# Fitting a helical minibinder to a Bradyrhizobium stator protein

A long strip of leucine, valine, isoleucine and phenylalanine, bordered by charged side chains, poses a double problem. A binder has to cover the greasy surface while leaving nearby charges with water or a partner. Here that surface belongs to the type 3 secretion system stator protein from Bradyrhizobium, and the binder is a 71-residue pair of helices.

Target sequence: MKAVESDKPASTFRPLGPVVRADEAETWFSAAAYLADARRQCEQITAQARLAFEEQRMRGFEDGRLAGVEQAARLIAETKVAVHDFVADLQDELITLVVEIVREILGSFEPNDLAARAITRALEEMRVGTAIVLMTAPQEMESIRGRVAALLEDVGDRLTIVSDPQIAPGRCMLWSEFGQIDVSVDAQLEQLAMALHAGFEEVQP

Starting binder: SIPAVIYYERELIRLKRRLARHAKDFKAMSKEEKEAVGDEVYNEAWDIVGQIITTFRNLKRARRDALDELD

Predicted complex (target, then binder):
């Protein structure tokens, strides 16, 4: 039941005439006092309810804001992990694909022709005047010598070719004063894979 | 930036296709044709690989930058 507009209080009620019966006046003042007190209690309850509502509204807003921030932070972290996992998978897939494609290209060359091209490239990358010993399988020596001569017109004293029965057909070793390099197809593909791994590692978090 | 991510993704796809086509065309050549263009094919393959490495590095950086912009 809505509160009666009991603000029409005993203060507007006045005894008529010079004589008011004591019990009537007392009853009137008691009822007015009771209504005034009840009104004050209703106002106090309403004010307390309003304050409690505003406190719960602000608490709900802050709890929602904090939960939203936490959820966003969690989503961002999960996304960063998913991106890192995707990049790692993509990196491995790219390395495999590139190695397979380069293997196809290299496999379209005759083995001794490919070896001669790798030797020529290595010679071009080395300092002028560096002497190099090429160790090959005995049966491949003359073929490699001829192909190198066809690819690099003026090898001169830079390259000495030596056969070694311990070297398997299709494998070649370059030796210089700075170290040895395997120039076989398998070694080139391994160097490619390592270069790809190293190249991708330079972009570290 | 997202535009950079799209650019490098397209470049990476283009370079992979170029390398694959290069391999296919060379494999289909006659022995005489292979001898005539062998140096170009060999050197071009290594050049494309170098570009793939560089493009992939740029892609990783671009994606990292784009993700950081979400923070």
């Amino acid at each position: 039941m809505k509160a009666v507009e009991s603000d029409k209080p005993a203060s507007t009620f006045r005894p008529l005439g010079p004589v008011v019966r004591a019990d009537e006046a007392e009853t009137w003042f008691s009822a007015a006092a009771y209504l005034a007190d009840a009104r004050r209690q209703c106002e106090q309850i309403t004010a307390q309810a309003r304050l409690a509502f505003e406190e719960q509204r602000m608490r709900g807003f802050e709890d929602g804001r904090l939960a939203g921030v936490e959820q966003a932070a969690r989503l961002i972290a999960e996304t960063k992990v998913a991106v890192h996992d995707f990049v790692a998978d993509l990196q491995d897939e790219l390395i495999t694909l590139v190695v397979e494609i380069v293997r196809e290209i290299l496999g379209s060359f005759e083995p001794n022709d490919l070896a001669a091209r790798a030797i020529t490239r290595a010679l071009e990358e080395m300092r002028v005047g560096t002497a190099i010993v090429l160790m090959t399988a005995p049966q491949e020596m003359e073929s490699i010598r001829g192909r190198v001569a066809a690819l690099l017109e003026d090898v001169g004293d830079r390259l000495t070719i030596v056969s070694d029965p311990q070297i398997a057909p299709g494998r070649c070793m370059l030796w210089s004063e700075f170290g040895q390099i395997d120039v076989s197809v398998d070694a080139q593909l391994e160097q490619l894979a390592m270069a790809l791994h190293a190249g991708f590692e330079e972009v570290q978090p | 930036s997202i535009p950079a991510v799209i650019y490098y993704e397209r470049e990476l796809i283009r370079l992979k296709r170029r390398l694959a086509r290069h391999a296919k065309d060379f494999k289909a050549m006659s022995k005489e044709e292979k001898e005539a263009v062998g140096d170009e094919v060999y050197n071009e393959a290594w050049d494309i690989v170098g570009q793939i490495i560089t493009t992939f590095r740029n892609l990783k950086r671009a994606r990292r930058d784009a993700l950081d912009e979400l923070d």

All structures and binding effects here are computed, not measured. Each step mutates the working design, meaning the best binder so far, and is compared with it.

## Step 1: R64E

Binder Arg64, on the second helix, has no steady contact with the target. Reversing its charge leaves predicted affinity about level. Glutamate finds no partner either, and the starting binder remains the working design.

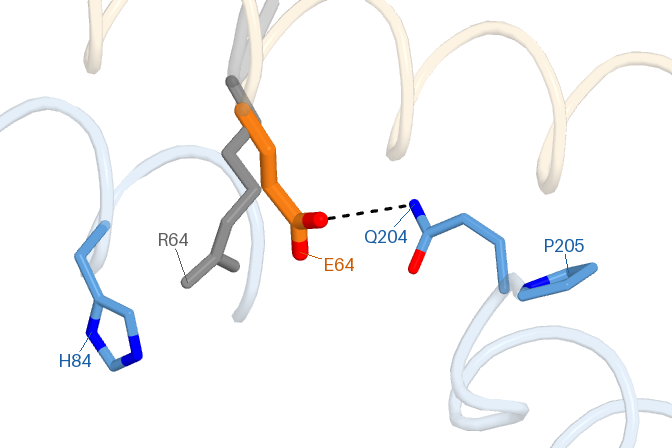
R64E near target His84, Gln204 and Pro205, with the old side chain gray, the new one orange and target residues blue. In every panel, a dashed line is a polar contact in that particular model; the description keeps to bonds found in a majority of the models.

## Step 2: R61E

One turn away, binder Arg61 just grazes target Val203. With glutamate there, predicted affinity hardly moves, so arginine stays. The graze disappears, as does a distant salt bridge from binder Lys31 to target Glu110, suggesting that neither matters much.

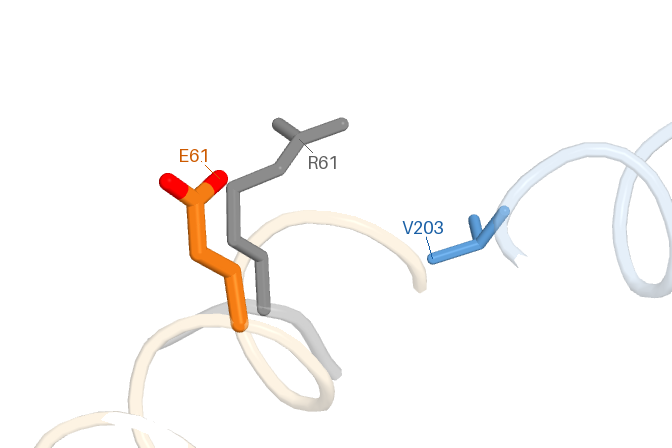
R61E beside target Val203.

## Step 3: K16V

Lys16, on the binder's first helix, lies against target Leu94 and Leu97. Valine takes its place, and predicted affinity rises sharply. K16V joins the working design.

Val16 meets target Trp28, and its neighbors gain contacts too: binder Glu9 pairs with target Arg39, while binder Ile13 and Arg17 reach target Ala32 and Phe29. Removing a long, positively charged side chain from beside the leucines may let the helix settle more comfortably.

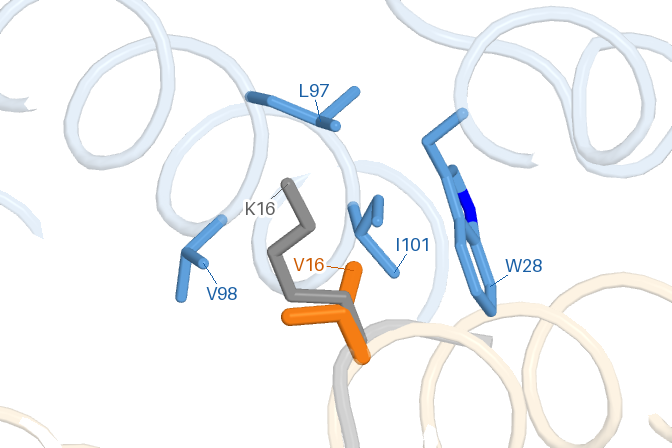
K16V with target Trp28, Leu97, Val98 and Ile101, the old binder overlaid on the new pose.

## Step 4: R17K

Binder Arg17 now rests on target Phe29, and lysine preserves its charge. Predicted affinity is essentially unchanged, so the mutation is left behind. Lys17 has no steady partner, and the recent contacts of binder Glu9 and Ile13 vanish, which suggests they are dispensable.

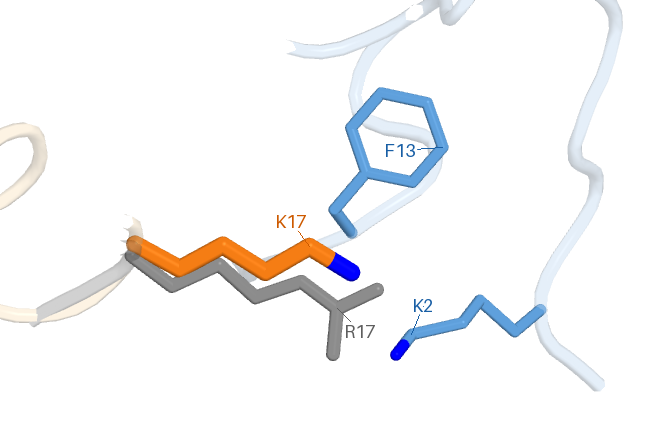
R17K with target Lys2 and Phe13, the old binder overlaid on the new pose.

## Step 5: R18M

Methionine replaces binder Arg18, which makes no lasting target contact. The swap has little effect on predicted affinity and is not kept. Met18 also stays out of the interface, where its greasier side chain presumably has nothing to offer.

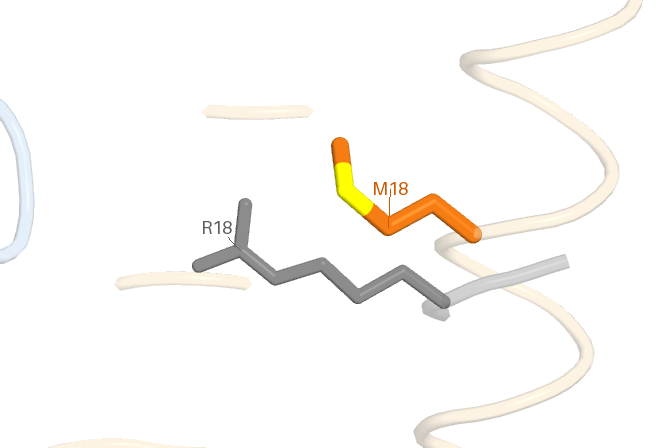
R18M, with no target residue close enough to draw.

## Step 6: W46F

Trp46, on the binder's second helix, touches target Arg121 and Leu192. Trimming it to phenylalanine makes no clear difference to predicted affinity, and tryptophan stays. Phe46 retains only the Arg121 contact, but a smaller aromatic ring seems sufficient.

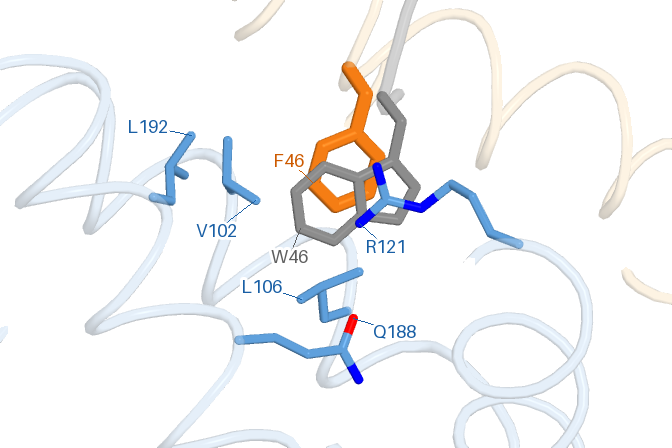
W46F among target Val102, Leu106, Arg121, Gln188 and Leu192.

## Step 7: A20S

Binder Ala20 sits against target Trp28, and serine adds a hydroxyl group. Predicted affinity holds steady. Ser20 only brushes target Ala25 and Ile101, whose side chains offer no hydrogen bond, and the working design keeps alanine.

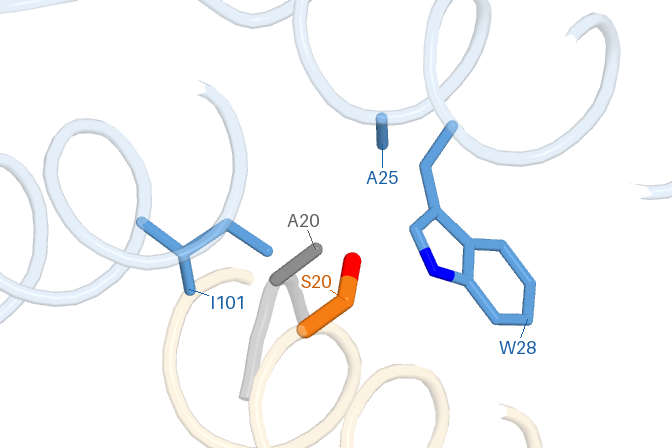
A20S near target Ala25, Trp28 and Ile101.

## Step 8: L12V

Binder Leu12, in glancing contact with target Leu94, is shortened to valine. The two versions come out about even in predicted affinity, so leucine remains. Val12 nestles against Leu94, and either hydrophobic side chain appears to serve.

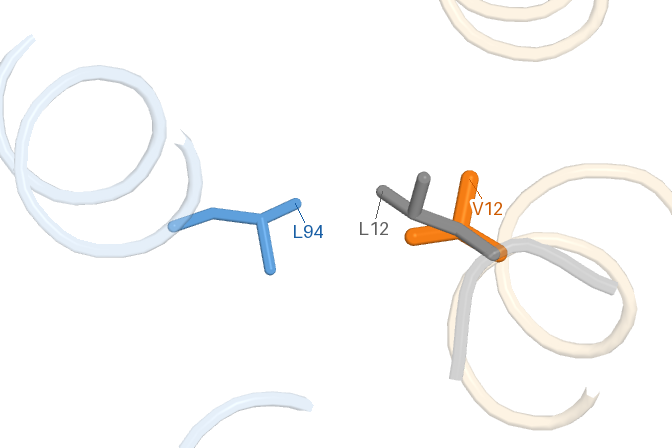
L12V beside target Leu94.

## Step 9: E9D

Binder Glu9 forms a salt bridge with target Arg39. Shortening it to aspartate neither raises nor lowers predicted affinity appreciably. Asp9 makes the same bridge, which probably explains the tie, and glutamate is retained.

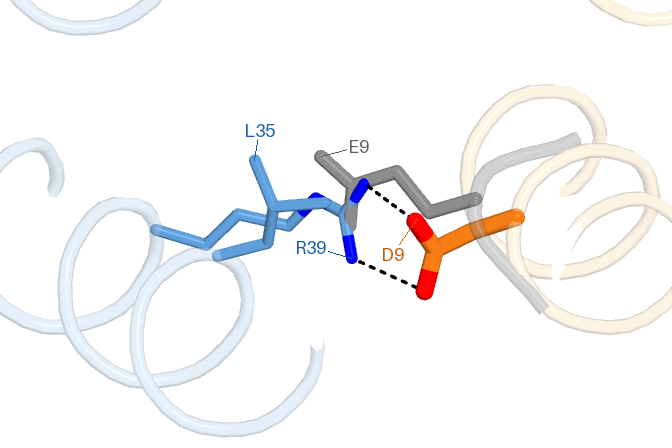
E9D with target Leu35 and Arg39.

## Step 10: R63Y

Toward the end of the binder's second helix, Arg63 leans on target Val87. Predicted affinity rises when it becomes tyrosine, and R63Y is carried forward alongside K16V.

Tyr63 spreads across target Val83, Phe86 and Val87. A broad aromatic ring plausibly suits this nonpolar patch better than a flexible, charged chain. Elsewhere, binder Val16 gains contact with target Leu97, while binder Glu9, Ile13 and Arg17 lose the partners they acquired in step 3.

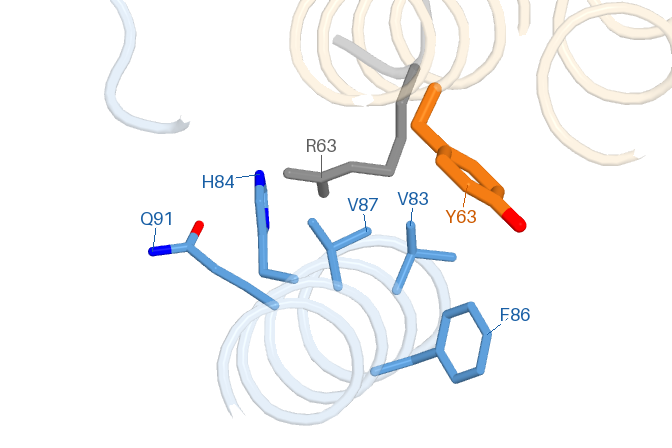
R63Y with target Val83, His84, Phe86, Val87 and Gln91.

## Step 11: Y42L

Earlier on the same helix, binder Tyr42 contacts target Leu106, Phe109, Leu114 and Arg117. Substituting leucine brings a rise in predicted affinity, and the working design takes up Y42L.

Leu42 keeps these neighbors except Leu106, and binder Glu35 gains a backbone hydrogen bond to target Arg117 and a salt bridge to target Arg147. The smaller, wholly nonpolar side chain may seat this end of the helix better, though its own contacts do not explain the gain.

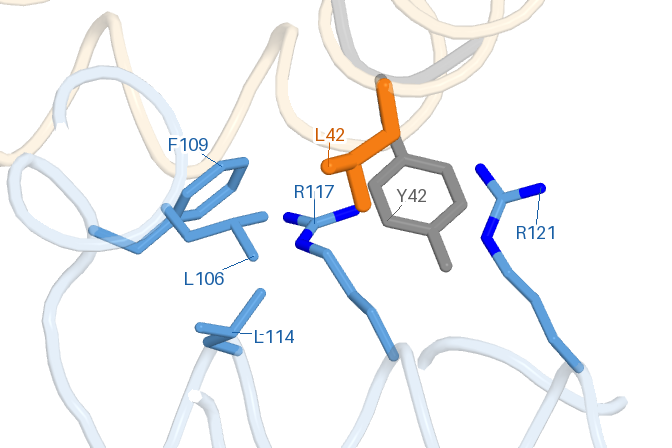
Y42L with target Leu106, Phe109, Leu114, Arg117 and Arg121, the old binder overlaid on the new pose.

## Step 12: D39E

Binder Asp39 pairs with target Arg117, and glutamate lengthens its reach. Predicted affinity stays much the same, so aspartate remains. Glu39 bridges to both Arg117 and Arg121 of the target, but the cost of ordering and desolvating the charges may cancel the benefit.

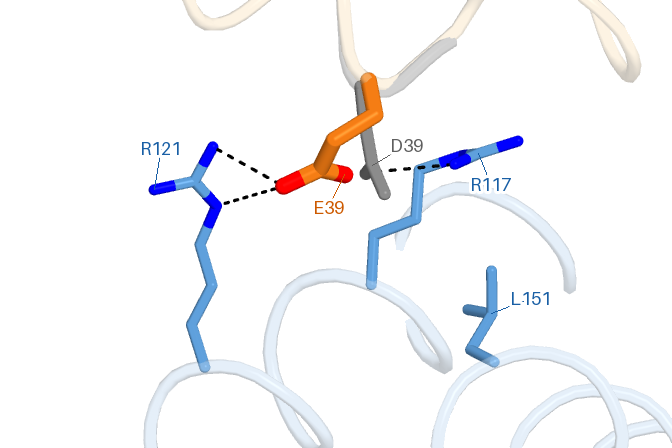
D39E near target Arg117, Arg121 and Leu151.

## Step 13: I52V

Binder Ile52 lies against target Val98 and Phe200. Valine, one carbon smaller, gives a similar predicted affinity and is not adopted. It keeps Phe200 and loses Val98, while binder Val49 picks up target Leu192, perhaps in compensation.

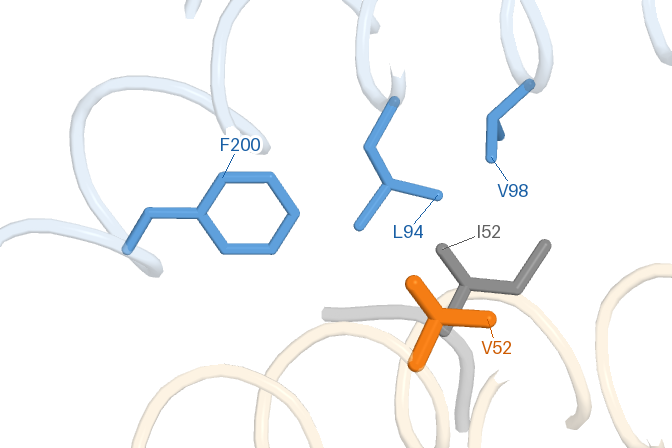
I52V with target Leu94, Val98 and Phe200.

## Step 14: A20R

In the current pose, binder Ala20 only skims target Ile101. A much longer arginine produces no real shift in predicted affinity, and alanine stays. Arg20 makes fuller contact with Ile101, but together with the serine result, the tie suggests a permissive position.

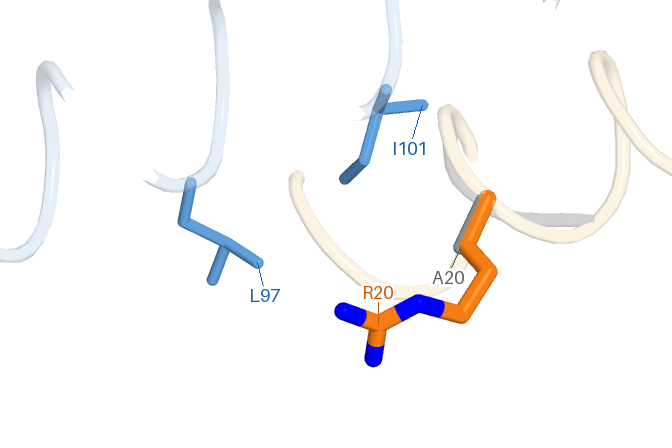
A20R beside target Leu97 and Ile101.

## Step 15: V16E

Binder Val16, resting on target Leu97, becomes negatively charged glutamate. Predicted affinity is about the same, and valine keeps its place.

Glu16 lies along target Leu97 and Ile101. This tempers the reading of step 3, since the position evidently need not be hydrophobic, at least in this background. The earlier gain may owe more to removing lysine than to adding valine.

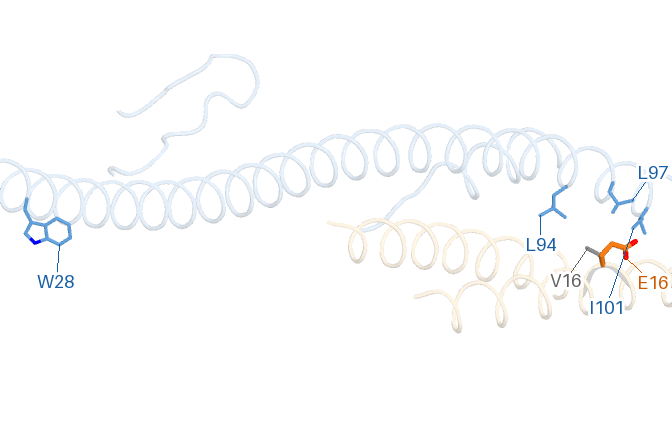
V16E among target Trp28, Leu94, Leu97 and Ile101.

## Step 16: E35R

Binder Glu35 pairs with target Arg147 and hydrogen-bonds through its backbone to target Arg117. Flipping the charge leaves predicted affinity roughly where it was, so glutamate stays.

Arg35 preserves the backbone bond and, along with binder Lys31, forms a salt bridge to target Glu110. It also lies against the like-charged Arg147, so attraction and repulsion may offset each other.

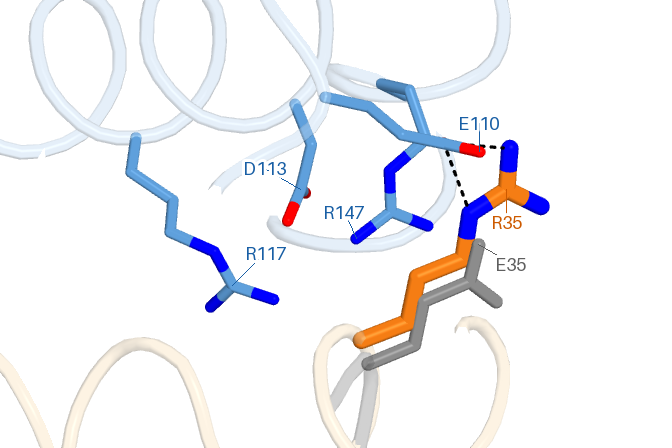
E35R with target Glu110, Asp113, Arg117 and Arg147.

## Step 17: I13W

Binder Ile13, now without a steady target contact, becomes bulky tryptophan. No clear change in predicted affinity follows, and the mutation is set aside. Trp13 reaches target Ala31, Leu94 and Leu97; the contacts do not explain why this extra coverage earns nothing.

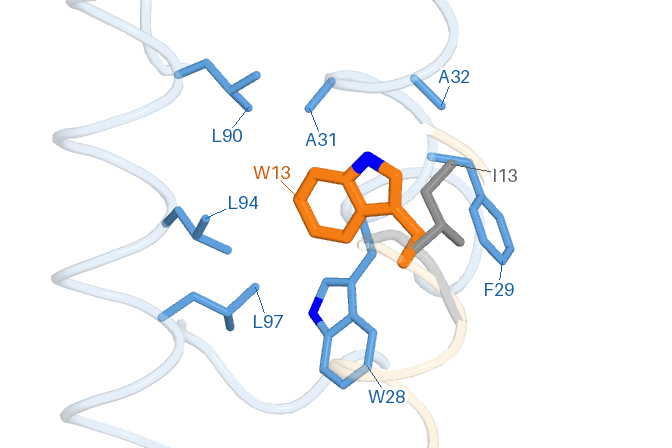
I13W with target Trp28, Phe29, Ala31, Ala32, Leu90, Leu94 and Leu97.

## K16V+Y42L+R63Y

The best design of the series carries K16V+Y42L+R63Y. Its predicted affinity is far above that of the start, and its interface is modelled with confidence.

Final binder: SIPAVIYYERELIRLVRRLARHAKDFKAMSKEEKEAVGDEVLNEAWDIVGQIITTFRNLKRAYRDALDELD

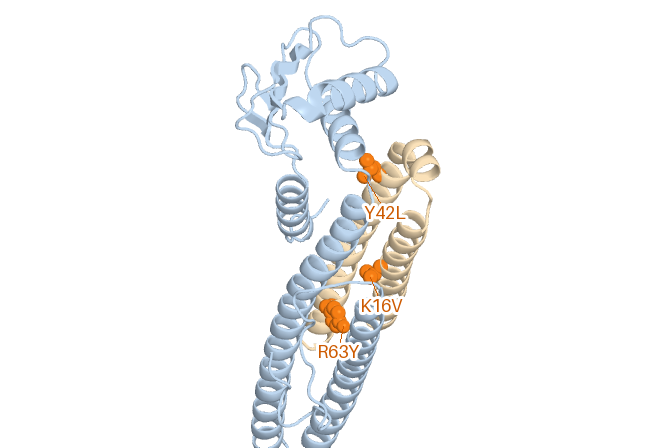
The final complex, with the target pale blue, the binder pale orange and the side chains of K16V+Y42L+R63Y as orange spheres.

## What this target wants

The predictions favor a long, mostly nonpolar binding face. On the binder's first helix, Leu12, Val16, Leu19, Ala23 and Phe26 follow target Leu94, Leu97, Ile101, Ile105 and Phe109. On the second, binder Trp46, Ile52, Ile53 and Phe56 cover a surface that includes target Leu90, Val98, Val102, Leu192, Leu196 and Phe200. Binder Lys27, Glu35, Asp39, Arg64 and Asp71 add salt bridges to target Glu104, Arg147, Arg117, Glu202 and Lys80, respectively. Several of these binder positions are never varied, so their roles rest on the modelled structure alone.

The clearest preferences are at binder positions 16, 42 and 63. At 16, the predictions favor avoiding lysine, with valine and glutamate performing alike. At 42, they prefer compact leucine to tyrosine beside target Phe109 and Leu114. At 63, they prefer aromatic tyrosine to arginine over target Val83 and Val87. Extra salt bridges, added bulk at binder positions 13 and 20, and changes outside the interface bring no clear predicted gain, so avoid treating a new contact as an improvement in itself.